Q: The target is a DUF4019 domain-containing protein from Pseudomonas, possibly a single domain of it: MKRFAVLWCSLALLSGCDISFNQNTPKVTATDPGTPQQQQQVFDTARAFLALLDAGTAQMTWPAVSPVLQAKTSQQVWVTSLKGLRLGLGSFQKREPVALGFIDQLPDAPAGNYAVIEFASTFAMTTVQEKVILRDDDKHWGIAGYFVHKRVDFADQDKKAP

The starting design is a 79-residue minibinder: GEAELVRRIEQLTEALRRYLEARARGDSEEKIQRNLRNLKRAYRRAYRAYEEYYRAKGDKWYKELIKFFFDIIEDVIND

Backbone model:
Amino acid sequence: MKRFAVLWCSLALLSGCDISFNQNTPKVTATDPGTPQQQQQVFDTARAFLALLDAGTAQMTWPAVSPVLQAKTSQQVWVTSLKGLRLGLGSFQKREPVALGFIDQLPDAPAGNYAVIEFASTFAMTTVQEKVILRDDDKHWGIAGYFVHKRVDFADQDKKAP
Amino acid sequence: GEAELVRRIEQLTEALRRYLEARARGDSEEKIQRNLRNLKRAYRRAYRAYEEYYRAKGDKWYKELIKFFFDIIEDVIND
Repeated sequence: MKRFAVLWCSLALLSGCDISFNQNTPKVTATDPGTPQQQQQVFDTARAFLALLDAGTAQMTWPAVSPVLQAKTSQQVWVTSLKGLRLGLGSFQKREPVALGFIDQLPDAPAGNYAVIEFASTFAMTTVQEKVILRDDDKHWGIAGYFVHKRVDFADQDKKAP
Repeated sequence: GEAELVRRIEQLTEALRRYLEARARGDSEEKIQRNLRNLKRAYRRAYRAYEEYYRAKGDKWYKELIKFFFDIIEDVIND
């Protein structure tokens, strides 16, 4: 009970009203931080992926997608959904990396070596958390997931008043 | 199937674009409401195609990317 209460307070405030943050995406705080070299490789890969999305060229991301994600969806579904999502967010403004971790098990995913990277990002229409999942596919980091959750930045200053 | 889901996602994305542009341009309330009704219809059709596509697959985690697309549009509709 006490451990659950502490977890709830911390995670609920960060995710706003998105409880799926705890159930559908991995937690970085429970992962291995990795070496500086591993961190740099994964950051560079994630930034290159996100730059393609920010430029409106989601179709160029498919070759960088890990085979495990390619087996779960098609190029057309992947590209079309990403373009629609980015239209809903508006133009990219800025992003800050806020967390990175390495993990060998993800819920409902094949076994493997994964990296989880979180960004605090601002788009024209909303402020979000972006989470990029990468998998080590024979010494090559491939995109294994991309998740976006709205953040409650401006509303948090009012403390739910009135 | 896949082709149906892709087509519905493209139609939904186009309906979203038209609605957002009408709002940004300050079109008449009648035009904005027409685009909103079209967006809601496109949303329902795409969501049914999404559920059908993933119903038989049993895979959950990449489904969340597609769900976030629908969640973002639902926020726009309710705004």

Where do they meet?

A: Binder helix 1 lies along a target helix, from Q76 to L87. Binder helix 3 meets that helix too, including the nonpolar W78, L85 and L89, and reaches a target strand spanning A144 to K150. These structures are computed, and every effect on binding is a judgement drawn from a predicted interface rather than a measurement. Each step is made on the best design so far, the reference, and compared with it.

Q: Does E2→V + I72→T make the binder hold the target better?

A: No, it is predicted to bind worse. Binder E2 hydrogen-bonds to target S74, which a valine side chain cannot do. Binder I72 rests against target L85, G88 and L89, and the smaller, more polar threonine loses L89. Either loss could matter, since the substitutions come together. The start remains the reference.

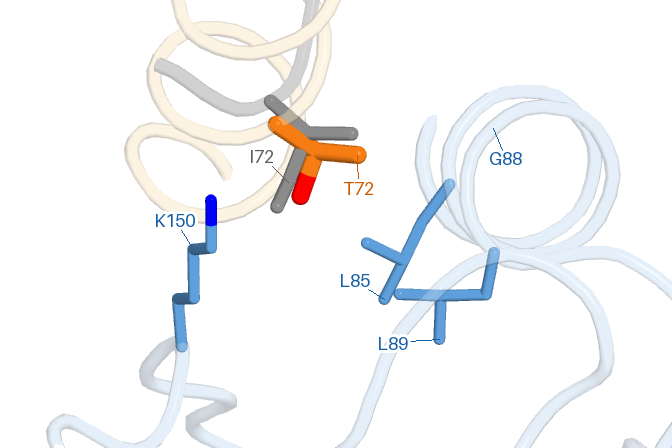
I72→T is shown near target L85, G88 and L89, with the old side chain gray, the new one orange and target residues blue. These views use one predicted model apiece and draw its polar contacts as dashes; the text follows the consensus of the predictions, so the two can differ.

Q: How is binding affected by L65→M?

A: Positively, in the prediction. Leucine contacts target W78, L82 and Y146. Methionine keeps W78 and trades the others for L69, G145 and F147. Its longer, unbranched side chain may fit better between the target's helices and strand. L65→M is carried forward.

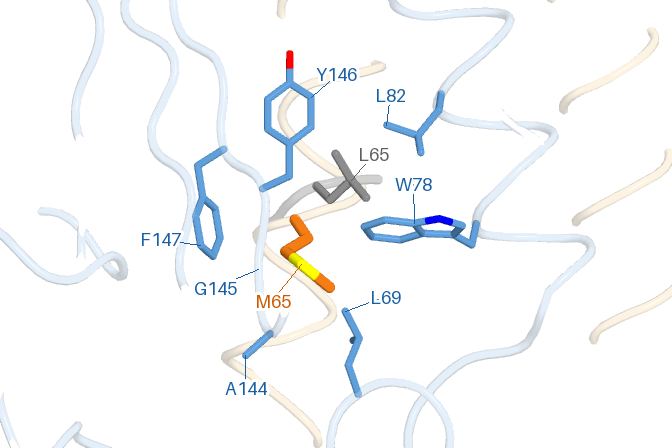
L65→M is shown among target L69, W78, L82 and A144 to F147.

Q: Would L16→F bind better or worse than the reference?

A: Worse, as modelled. Leucine sits against target L87. Phenylalanine adds target G88, but binder I72 loses target L89. The ring may be bulky enough to disturb neighbouring packing, so leucine stays.

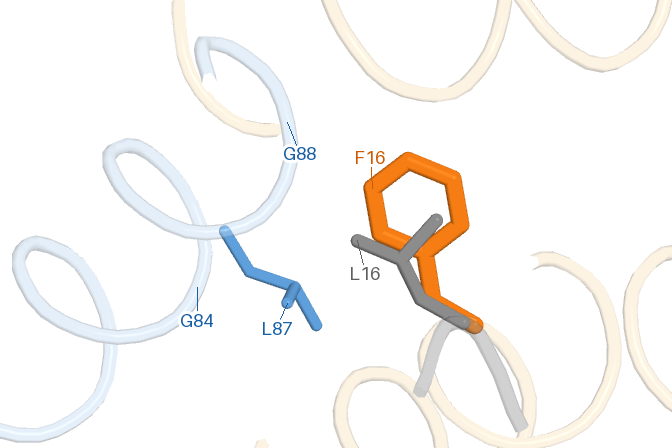
L16→F is shown beside target G84, L87 and G88.

Q: Is L20→G + F69→I a favourable change?

A: No, it is predicted to be unfavourable. Glycine gives up the contact of binder L20 with target M125 and generally makes helices less stable. Isoleucine at 69 keeps target L85 but exchanges G84 for S81. Contacts also shift around binder L5, Y54 and Y62. The blame cannot be divided, and neither substitution is kept.

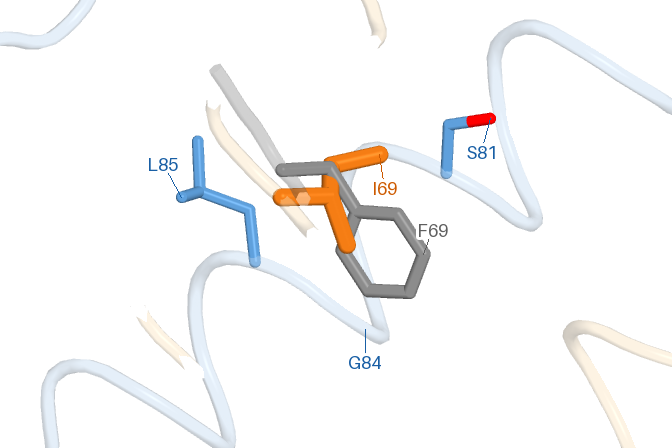
F69→I is shown with target S81, G84 and L85.

Q: Would L16→S hurt the binder's grip?

A: Yes, it is expected to weaken binding. The small, polar serine only grazes target L87, where leucine makes a hydrophobic contact. Binder T13 picks up L87, apparently without making up the difference. The reference stands.

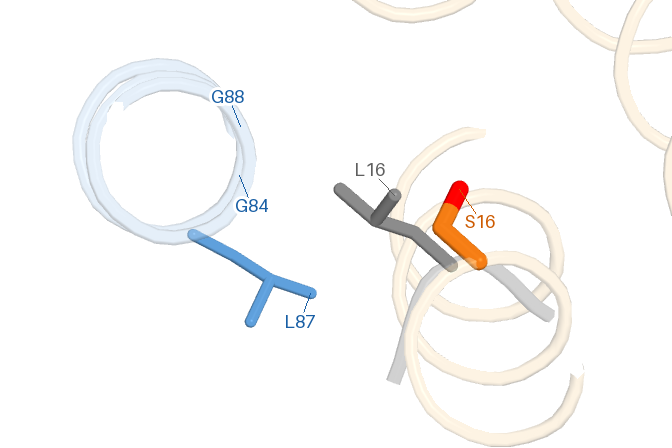
L16→S is shown facing target G84, L87 and G88.

Q: What is the expected outcome of K60→A?

A: Binding is likely comparable to the reference. Binder K60 forms a salt bridge with target D108, while alanine hardly reaches D108 or N22. That charge pair seems to contribute little, as is common when water competes for the charges. The substitution is not kept.

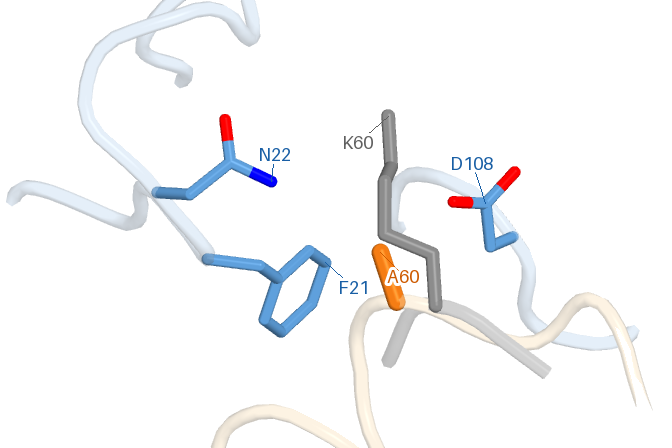
K60→A is shown near target F21, N22 and D108.

Q: Does E2→S + L20→M improve binding?

A: No, predicted binding goes down. Serine at 2 loses the hydrogen bond to target S74, while methionine at 20 still meets target M125. Binder Y62 also moves from target K72 to T73 and V77, and binder Y54 loses its hydrogen bond to T73. Serine may simply be too short, but this step does not isolate it. Both are dropped.

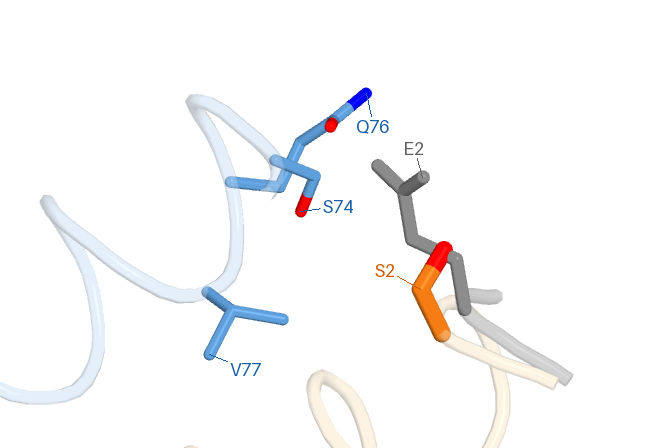
E2→S is shown with target S74, Q76 and V77.

Q: What does F69→M do to binding?

A: It improves it, according to the prediction. Methionine retains the ring's contacts with target G84 and L85 and adds S81. A flexible side chain may follow this helix surface more closely. Binder E10 also gains target T80, binder M65 gains Y146, and binder D75 forms a salt bridge with K150, though binder Y54 loses its hydrogen bond to T73. This becomes the reference.

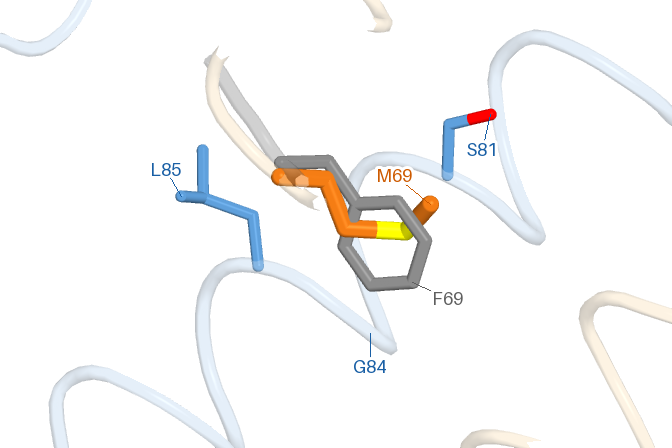
F69→M is shown against target S81, G84 and L85.

Q: Would E10→Q bind better or worse?

A: Neither; computed binding is about the same. Both side chains lean on target T80, which suggests that this contact does not need a negative charge. Glutamate stays.

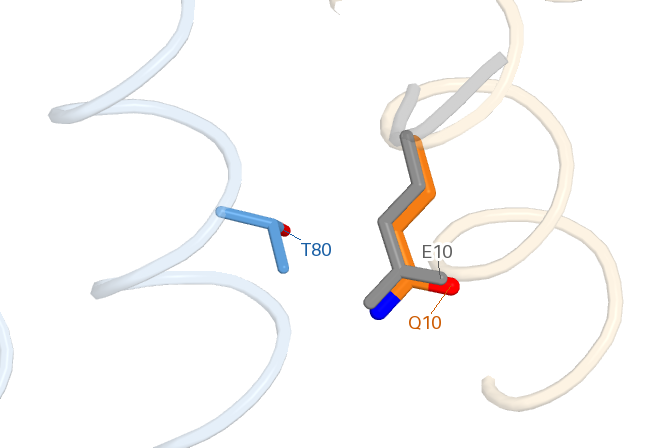
E10→Q is shown beside target T80.

Q: Is I73→V favourable?

A: No, the prediction is unfavourable. Isoleucine only brushes target G84, and valine makes no lasting contact with the target. Binder Y62 also loses target L69. Such small changes do not clearly explain the result. Isoleucine is retained.

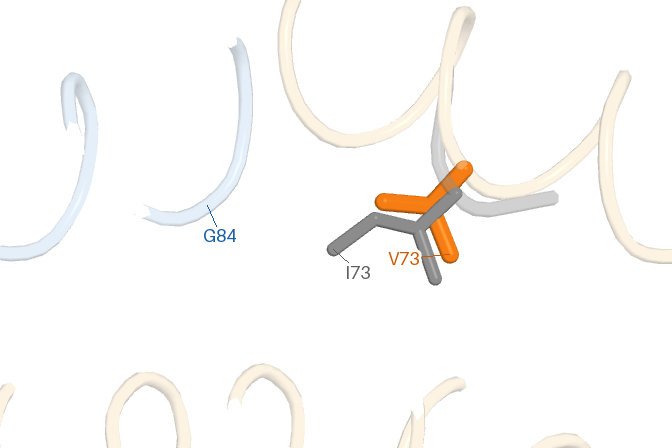
I73→V is shown near target G84.

Q: Would E64→A loosen the binder's hold?

A: No, modelled binding holds steady. Glutamate touches target N22 and hydrogen-bonds to N24, whereas alanine merely skims target F147. Binder M65 loses target Y146 as well. These contacts appear dispensable, but with no gain the reference is unchanged.

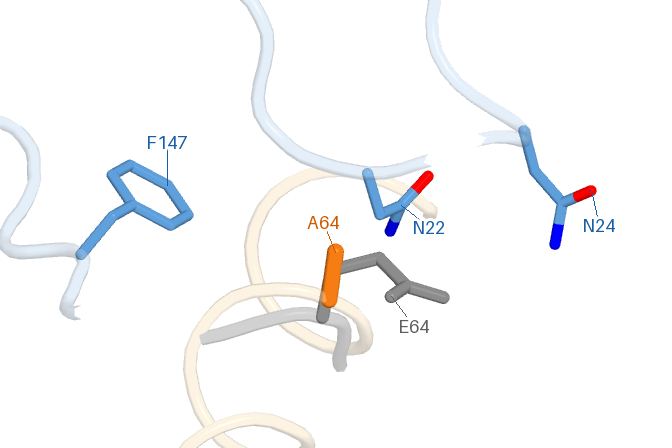
E64→A is shown with target N22, N24 and F147.

Q: What is expected of L16→W relative to the reference?

A: Binding is predicted to be severely impaired. Tryptophan keeps target L87 and adds G88, but binder E10 loses target T80, binder L20 loses L87, and binder I72 loses L85. With losses on both contacting helices, the large ring plausibly wedges the binder away from the target. It is not kept.

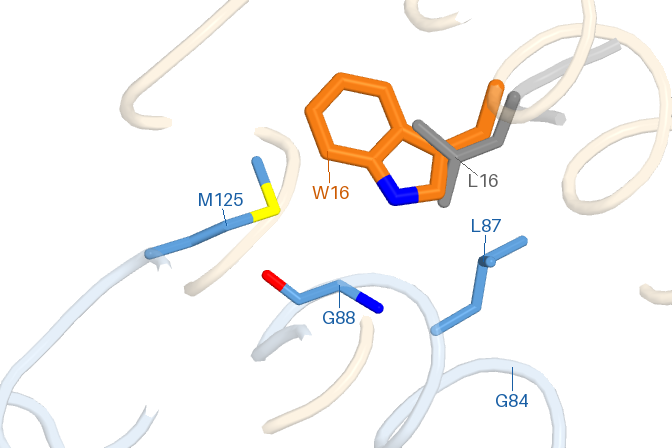
L16→W is shown among target G84, L87, G88 and M125.

Q: Does D79→H make it bind better?

A: No, predicted binding stays about the same. At the binder's C-terminus, aspartate has no consistent target partner, and histidine only just reaches target K150. Binder E2 and V76 gain packing against target S74 and G88 respectively, without evident benefit. Aspartate remains.

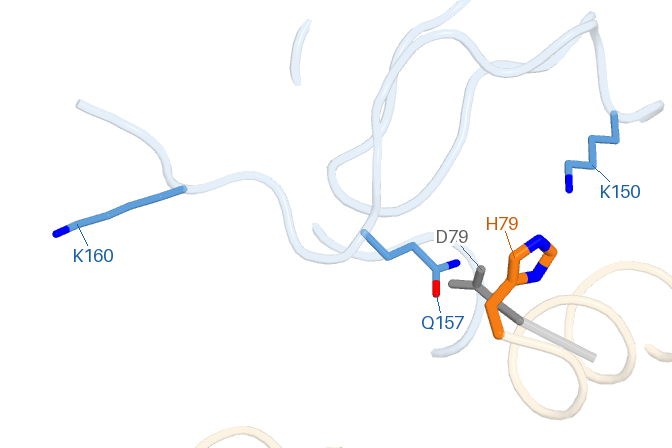
D79→H is shown near target K150, Q157 and K160.

Q: How does M69→Q affect binding?

A: Negatively, as computed. Glutamine keeps target S81 and L85 and even hydrogen-bonds to S81, but loses G84, while binder D75 stops packing against target K150. The new bond probably fails to repay the cost of moving a polar amide out of water into a largely nonpolar spot. Methionine stays.

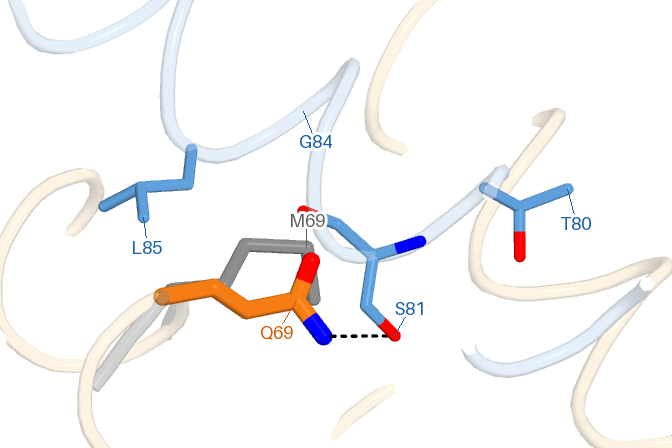
M69→Q is shown with target T80, S81, G84 and L85.

Q: Would F68→G bind better or worse than the reference?

A: Better, the prediction says. Phenylalanine lies against target F147 and H149, while glycine makes only glancing contact with target L85 and V148. The contacts do not explain the gain. One possibility is that the ring hinders helix 3 from settling beside the strand. F68→G is carried forward.

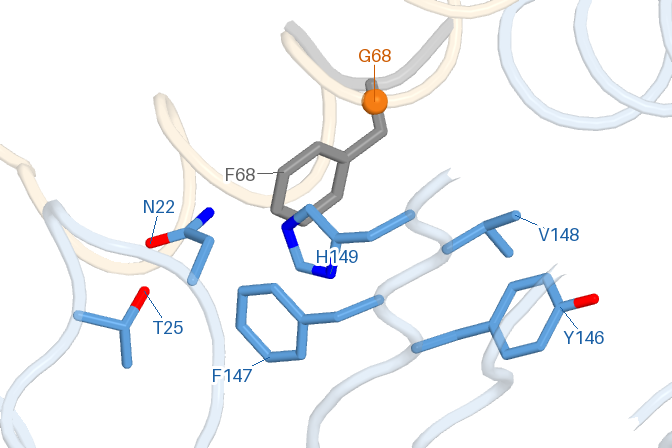
F68→G is shown near target N22, T25 and Y146 to H149.

Q: Is Y62→T + I66→V a favourable change?

A: Yes, it is predicted to be favourable. Tyrosine at 62 contacts target L69, whereas threonine nestles against target K72 and T73. Valine at 66 preserves the contact with target S81, and binder D59 gains packing against K72. Smaller side chains may permit a closer approach, though neither substitution can be credited alone. Both are kept.

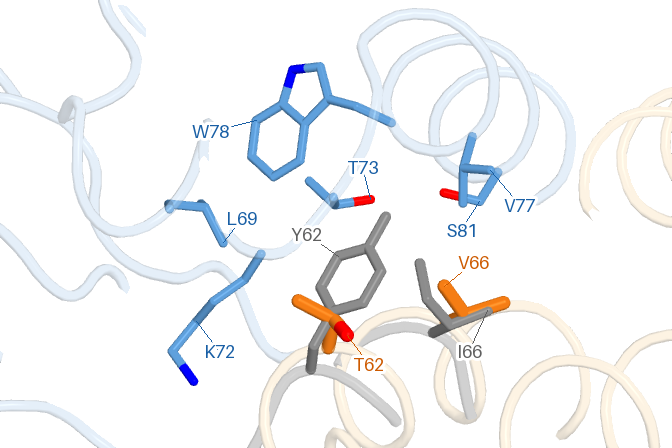
Y62→T + I66→V is shown with target L69, K72, T73, V77, W78 and S81.

Q: Which design ranks best overall?

A: The one carrying Y62→T + L65→M + I66→V + F68→G + F69→M. It is predicted to bind far better than the start, and its interface is modelled with confidence.

Its sequence is: GEAELVRRIEQLTEALRRYLEARARGDSEEKIQRNLRNLKRAYRRAYRAYEEYYRAKGDKWTKEMVKGMFDIIEDVIND

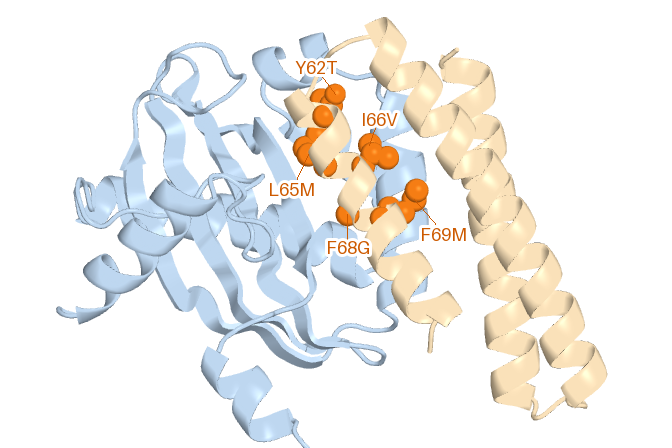
The whole final complex is shown with the target pale blue, the binder pale orange and side chains that differ from the start as orange spheres.

Q: What does this target want from a binder?

A: The predictions favour flexible, nonpolar side chains at the centre of helix 3: methionine at 65, between target W78 and the strand around F147, and methionine at 69, over target S81, G84 and L85. Nearby they favour less bulk, with glycine over phenylalanine at 68, and threonine at 62 together with valine at 66. On helix 1, they favour leucine at 16 against target L87, apparently because it is hydrophobic without being oversized.

The best design also keeps binder E2 hydrogen-bonded to target S74, binder L20 against target M125, and binder I72 against target L85 and L89, although the evidence for these comes only from paired substitutions. The charges at binder 10, 60, 64 and 79 each seem optional. What the predictions disfavour is serine or an aromatic ring at 16, especially tryptophan, glutamine in place of methionine at 69, and trimming isoleucine to valine at 73.